# Mutating a minibinder against a polyketide cyclase/dehydrase

The binder covers a mixed surface on a polyketide cyclase/dehydrase from Pseudonocardia: a largely hydrophobic helical stretch, strands bearing a tryptophan and charged side chains, and the adjoining loops.

Target sequence: MVGVQRVMTVRTPAETVLRYLSDHGNSEIWDPTVRSSTRSDGGGPIVVGAAWRTVAVWGGRESELDHTLQELTAGRVVFVAENPAVSATEEIVVEPAEGGGSVVSFHARVRLKGLLKLAAPFLRREFERHGDELERILPPVLERLQGSAPAPPL

Starting binder, 65 residues: MKKFKSRDAFIREFVRNLIEDMYARQMPPGMYLYVIEVIAKYHDEKTQRLMLETAREVLAELEAQ

This is the structural model for those sequences.
């Protein structure tokens, strides 16, 4: 099991942040390892069971993952991701902050399958680097949501 | 207890086993090299070359089957 966790503070209200992050298709904008993330369940409302086919890029190399929305509450979003080599959980917790903004906690956990587990110490460093990039990229993206009308209810 | 004849022999076996496991799991071929590259970069230049050369050799063998 390899994990990475980051906590970010933004001025965007929690409801707006949660709604944006519950759509994994938006990860194309804020996650540099995501080349594309497209609904694979025929579209429709974003509810538990919503699914995406994600093309991820690591070291210039593509791989595909199936993402499924496993949990969606007023303050928490959980995606599970799966392919033959790994299973991953991406947990996002969004808490209101005083002054109308939000504290966003991102926690990714990756279970490596088979002999790939022997690479865990080395891959941990790559995941930490990705967490640093996320912490730099995601807050400005979320801050830009404040200048827009709130998304319609799903 | 398995004994290896050299450090190089151990490294080749390690890389082979890892590539073969990932191949059996049907991972995209680029990911095999990425994983080996990530491991290799924490070793000296000679070891890095051995790991990457071994990975390419094993992949070629598997694709020829």
């Amino acid at each position: 099991m390899v994990g990475v966790q980051r906590v970010m503070t933004v001025r965007t209200p929690a409801e707006t942040v949660l709604r944006y992050l519950s759509d994994h298709g938006n990860s194309e904008i804020w996650d540099p390892t995501v080349r594309s993330s497209t609904r694979s369940d025929g579209g429709g409302p974003i509810v538990v069971g919503a699914a995406w086919r994600t093309v991820a890029v690591w070291g210039g190399r593509e791989s595909e993952l199936d993402h499924t929305l496993q949990e969606l509450t007023a303050g928490r979003v959980v995606f599970v991701a799966e392919n033959p080599a790994v299973s991953a959980t991406e947990e996002i917790v969004v808490e209101p902050a005083e002054g109308g903004g939000s504290v966003v906690s991102f926690h990714a956990r990756v279970r490596l399958k088979g002999l790939l587990k022997l690479a865990a110490p080395f891959l941990r460093r790559e995941f930490e680097r990705h967490g640093d990039e996320l912490e730099r990229i995601l807050p400005p993206v979320l801050e830009r949501l404040q200048g827009s009308a709130p998304a319609p209810p799903l | 207890m398995k004994k290896f004849k050299s450090r190089d022999a151990f490294i080749r076996e390690f890389v082979r086993n890892l590539i073969e496991d990932m191949y059996a799991r049907q991972m995209p071929p680029g990911m095999y090299l990425y994983v080996i590259e990530v491991i290799a970069k924490y070793h000296d230049e000679k070891t890095q070359r051995l790991m990457l050369e071994t990975a390419r050799e094993v992949l070629a063998e598997l694709e020829a089957q």

The binder's first helix lies against target L115 and L118, and the following loop reaches target S63 and A85. Its second helix runs from target W58 and R61 across to F122 and E126. All structures and effects here are computed predictions, and no binding has been measured.

## 1. D21M

With D21M, the binder is predicted to bind much less readily than the starting design. Binder D21, in the first helix, rests against target L115 and hydrogen-bonds to its backbone. Methionine cannot replace that bond, which may be why the variant has no reliable placement on the target.

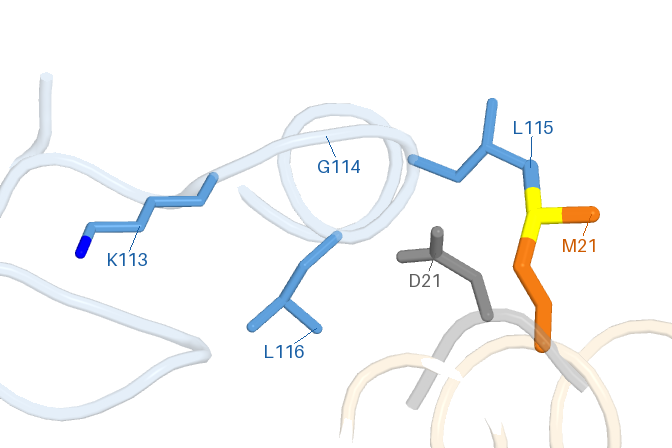
D21M beside target K113, G114, L115 and L116, with the old side chain gray, the new one orange and target residues blue. Throughout, dashed lines are the polar contacts of just the one model drawn; the text follows the consensus of the predictions, so the two can differ.

## 2. D21S/H43N

The D21S/H43N variant's affinity is estimated to be lower than the starting design's. Binder H43, in a loop, originally touches target F122, while D21 holds the target L115 backbone. Serine may be too short for that bond, but the new pose is uncertain and either mutation could be responsible.

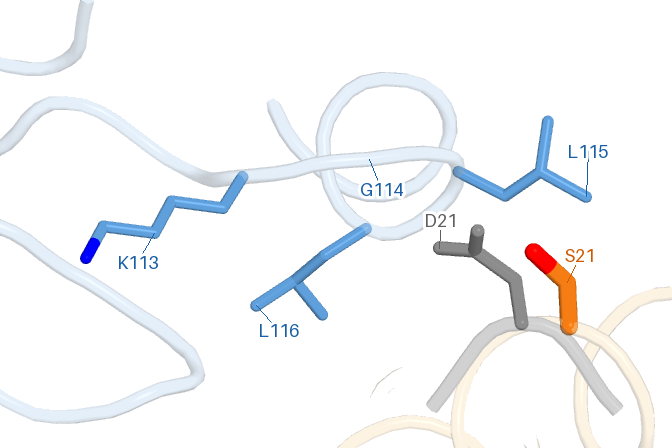
D21S beside target K113, G114, L115 and L116.

## 3. F14D

Relative to the starting design, F14D is predicted to be detrimental to binding. In the first helix, binder F14 leans on target L118. Aspartate makes no lasting contact, and binder H43 also leaves target F122. A small, charged side chain presumably makes a poor partner for leucine.

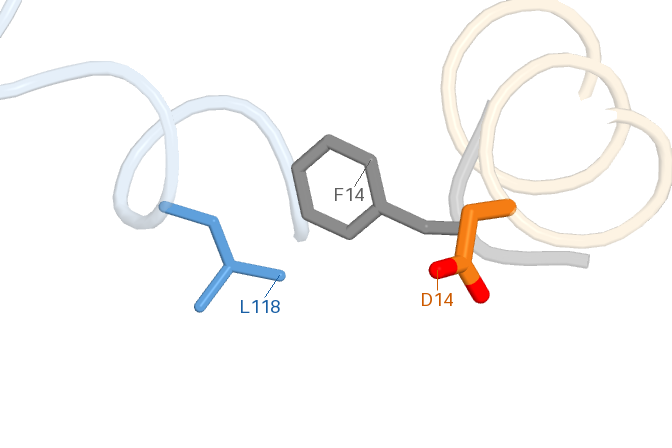
F14D beside target L118.

## 4. L33D/I39Y

The computed effect of L33D/I39Y on the starting design is strongly unfavorable for binding. In the second helix, binder L33 grazes target R61 and binder I39 fits against target A119 and F122. The variant has no dependable pose. Tyrosine may be too bulky, or aspartate may destabilize the helix.

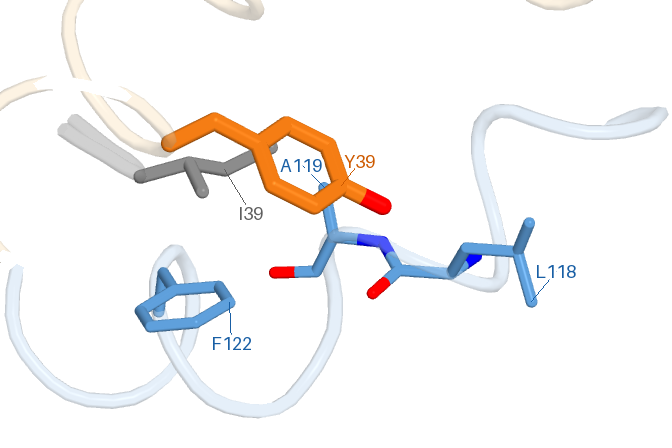
I39Y beside target L118, A119 and F122.

## 5. P28L

Given P28L, predicted binding stays about level with the starting design, which is retained. Leucine touches target S63 from the binder's connecting loop, as proline does, so the two seem interchangeable here. Binder Y34 gains contact with target R61, while binder H43 loses target F122.

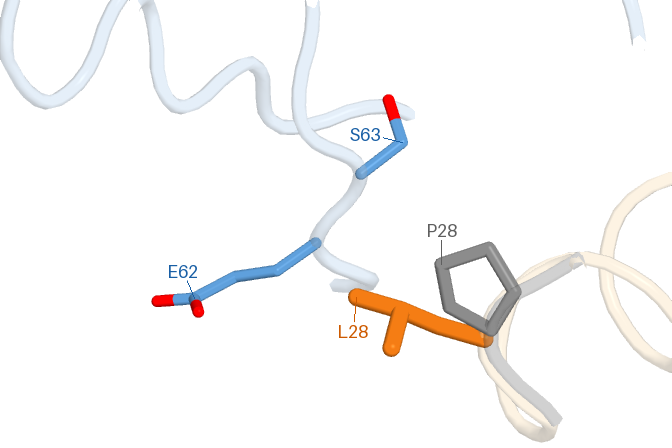
P28L beside target E62 and S63.

## 6. M27W/Y42I

With M27W/Y42I, the binder is expected to bind less readily than the starting design. The loop tryptophan keeps methionine's contact with target A85 and adds L116. In the second helix, isoleucine keeps target F122 but loses R125. Binder F14 and H43 also lose their contacts, so the losses may outweigh the gain.

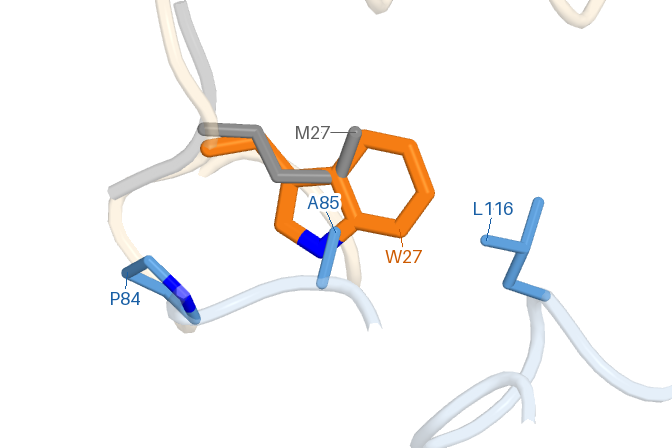
M27W beside target P84, A85 and L116.

## 7. Q26K

The Q26K variant's estimated affinity is close to the starting design's, and the mutation is not kept. Both side chains merely brush target P84 from the loop, so the added charge probably has little to act on.

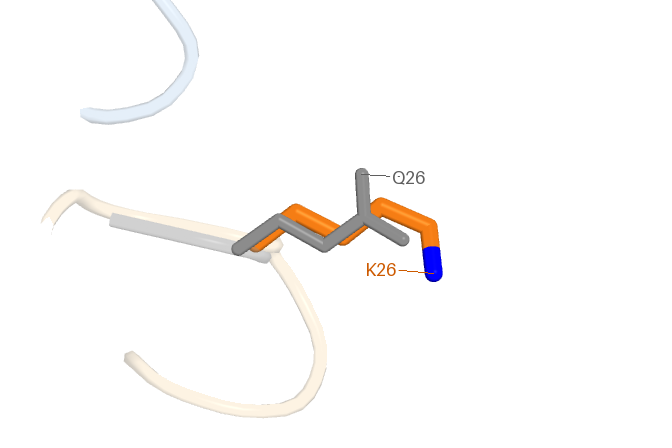
Q26K, with no target residue close enough to be drawn.

## 8. Y34V

Y34V is predicted to harm binding relative to the starting design. Binder Y34, in the second helix, covers target W58 and G59 and hydrogen-bonds to E126. Valine touches target W58 and R61 but cannot form that bond, a plausible cause. Binder R56 also comes near target R61, bringing two positive charges together.

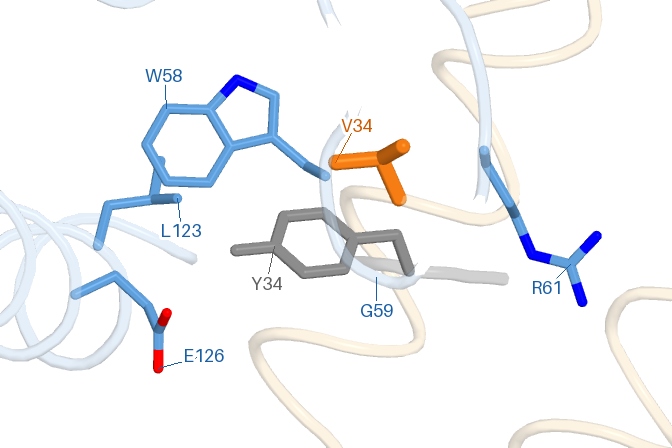
Y34V among target W58, G59, R61, L123 and E126.

## 9. L18K

The modelled effect of L18K on the starting design's binding is highly unfavorable. Binder L18, in the first helix, meets target L115, whereas the lysine variant cannot be placed with confidence. Burying a charge against leucine is probably costly.

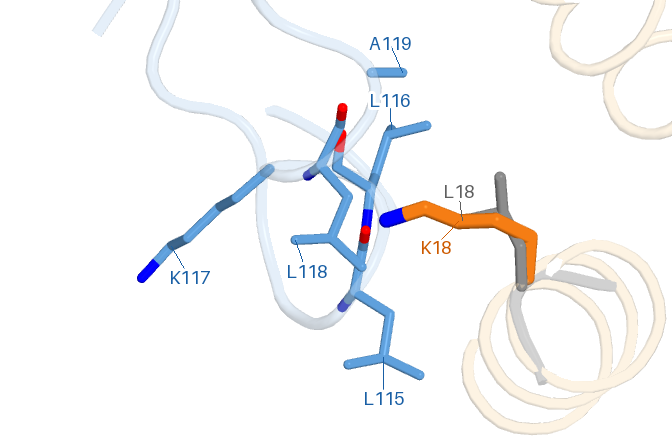
L18K, laid onto the earlier design's pose, beside target L115 through A119.

## 10. R12E/P28N

Given R12E/P28N, predicted binding rises above that of the starting design. Binder position 12, in the first helix, has no stable target contact before or after. In the loop, asparagine trades proline's contact with target S63 for a light touch on E62. Binder M31 gains target E62, binder Y42 hydrogen-bonds to target R125, and binder H43 leaves target F122. Neither mutation can be credited alone, and both carry forward in the best design so far.

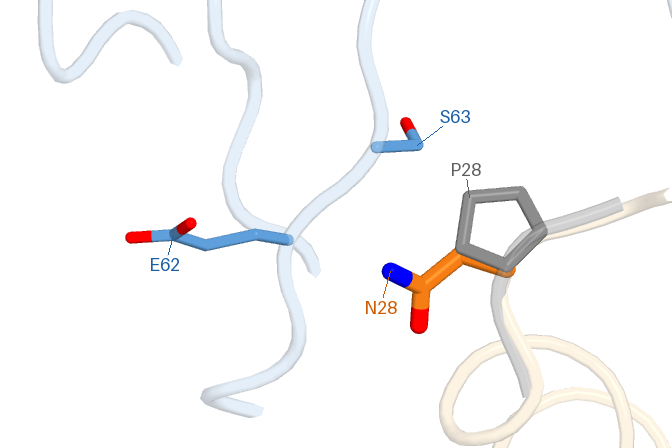
P28N beside target E62 and S63.

## 11. M31Y/Y34W

With M31Y/Y34W, the binder is predicted to bind less readily than the best design so far. In the second helix, binder M31 lies along target R61, E62 and S63, whereas tyrosine only skims R61 and L116. Binder W34 adds contact with target L123 but lacks the hydrogen bond to E126. Either loss could explain the result.

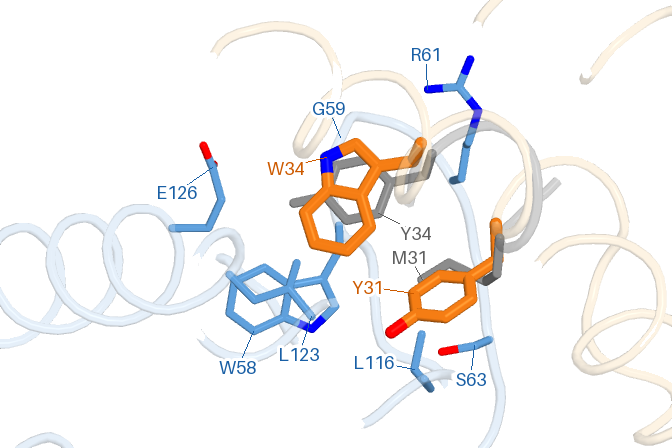
M31Y/Y34W among target W58, R61, S63, L116, L123 and E126.

## 12. Y32S

The Y32S variant's affinity is estimated to be higher than that of the best design so far, and the mutation is kept. Neither residue at this second-helix position steadily touches the target, so the effect is probably indirect. Binder M22 now meets target L116, and binder R25 reaches target A85 and hydrogen-bonds to the P84 backbone, although binder M31 loses target R61 and E62. Removing the ring may let the helices settle differently.

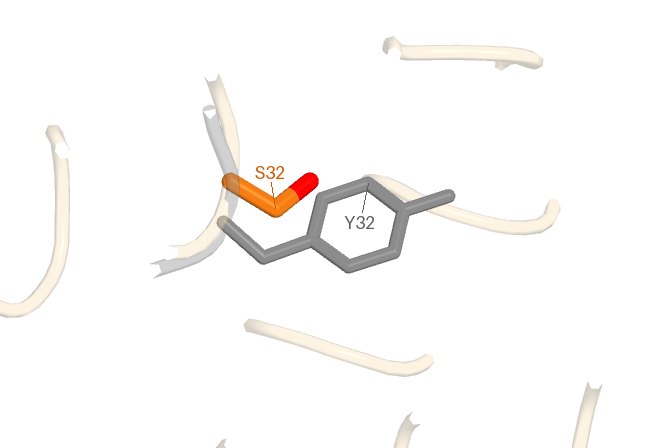
Y32S, with no target residue close enough to be drawn.

## 13. R25Q

Relative to the best design so far, R25Q is expected to be detrimental to binding. From the first helix, binder R25 spans target P84, A85 and K113. Glutamine keeps only target K113 and moves the backbone hydrogen bond there from P84. Arginine's length apparently helps it bridge two target loops.

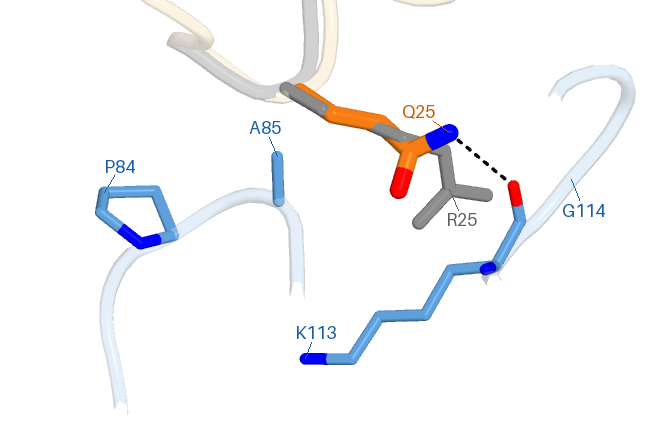
R25Q beside target P84, A85, K113 and G114.

## 14. N28Y/Y34H

The computed effect of N28Y/Y34H on binding is about neutral, and the best design so far stands. Binder Y28 lies along target E62, S63 and E64, hydrogen-bonding to the last, while binder H34 preserves the bond to target E126. However, the salt bridges from binder E37 to target R61 and from binder K41 to target E126 disappear. Gains and losses may cancel.

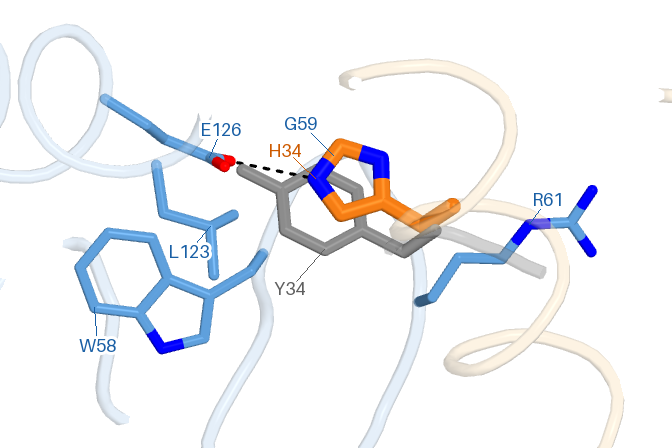
Y34H among target W58, G59, R61, L123 and E126.

## 15. N28K

Given N28K, predicted binding rises over the best design so far, and lysine carries forward. Where asparagine only brushes target E62 and S63, lysine forms a salt bridge with E62. Binder M31 also regains target R61 and E62, and binder Q26 settles against target P84. Closer engagement of the loop with the target may explain the gain.

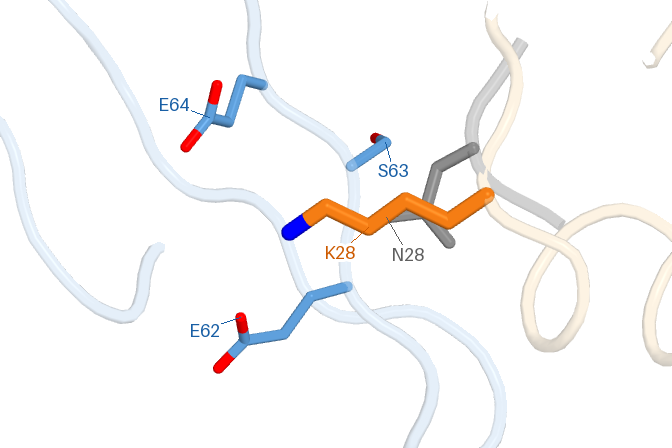
N28K beside target E62, S63 and E64.

## 16. H43F

With H43F, the binder is predicted to bind much like the best design so far, which is retained. Neither side chain at this loop position has a lasting target contact. Binder K41 loses its salt bridge with target E126 but also escapes the like charge of R129, perhaps an even trade.

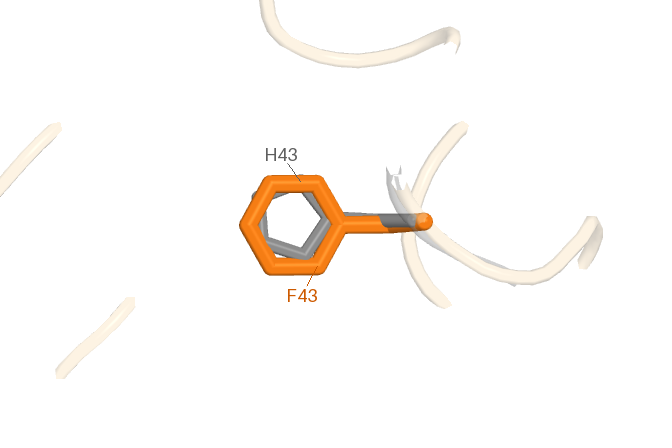
H43F, with no target residue close enough to be drawn.

## 17. V35W/K41V

The V35W/K41V variant's estimated affinity is far below that of the best design so far. In the second helix, binder V35 touches target L116, and tryptophan adds W58 and L123. Binder V41 gives up lysine's salt bridge with target E126, and binder V38 loses target F122. The large ring may displace the helix, although neither mutation is tested alone.

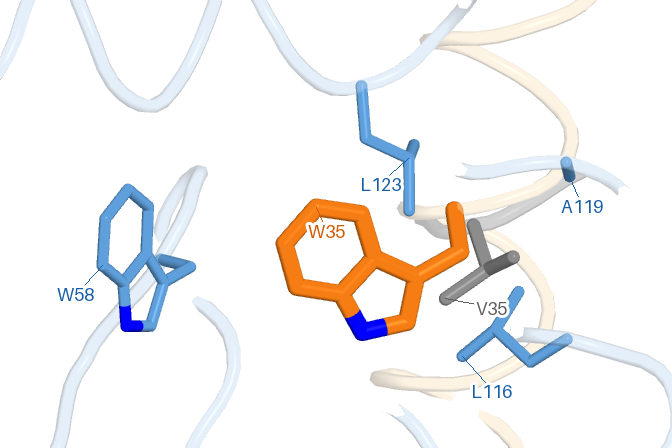
V35W among target W58, L116, A119 and L123.

## 18. N17A/K28P

N17A/K28P is predicted to be roughly neutral for binding relative to the best design so far, and is not kept. Binder position 17, in the first helix, grazes target L115 either way. Proline exchanges the salt bridge with target E62 for contact with S63. That bridge may therefore be dispensable, unless alanine compensates for its loss.

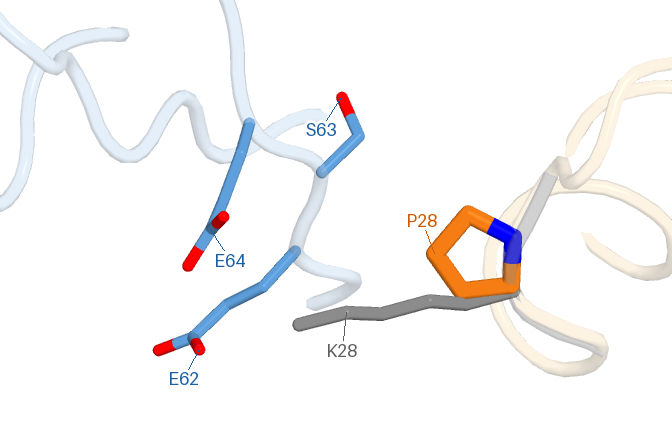
K28P beside target E62, S63 and E64.

## What this target wants from a binder

The overall best design carries R12E/P28K/Y32S relative to the start. It is predicted to bind far better, with a confidently modelled interface.

Final sequence: MKKFKSRDAFIEEFVRNLIEDMYARQMKPGMSLYVIEVIAKYHDEKTQRLMLETAREVLAELEAQ

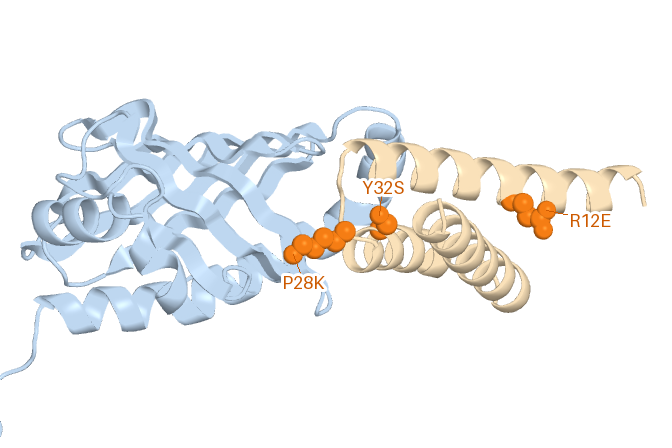
The final complex, with the target pale blue, the binder pale orange and the side chains of R12E/P28K/Y32S as orange spheres.

In the binder's first helix, the predictions favor hydrophobic F14 and L18 against target L118 and L115, a hydrogen-bond acceptor at D21 for the target L115 backbone, and the long R25 between the target's loops.

In the second helix, they favor a ring at binder position 34 that can hydrogen-bond to target E126. Around it, the best design keeps binder M31 along the target strand and the aliphatic V35, V38 and I39 against the helical patch. Serine is preferred to tyrosine at binder position 32, despite making no steady contact. At loop position 28, lysine facing target E62 does better than asparagine, though proline with N17A does about as well.

The predictions argue against charges at binder positions 14 and 18, replacing D21, or shortening R25 or Y34 to glutamine or valine, respectively. Large aromatics at binder positions 31, 35 and 39 also look risky, although that evidence comes only from paired mutations.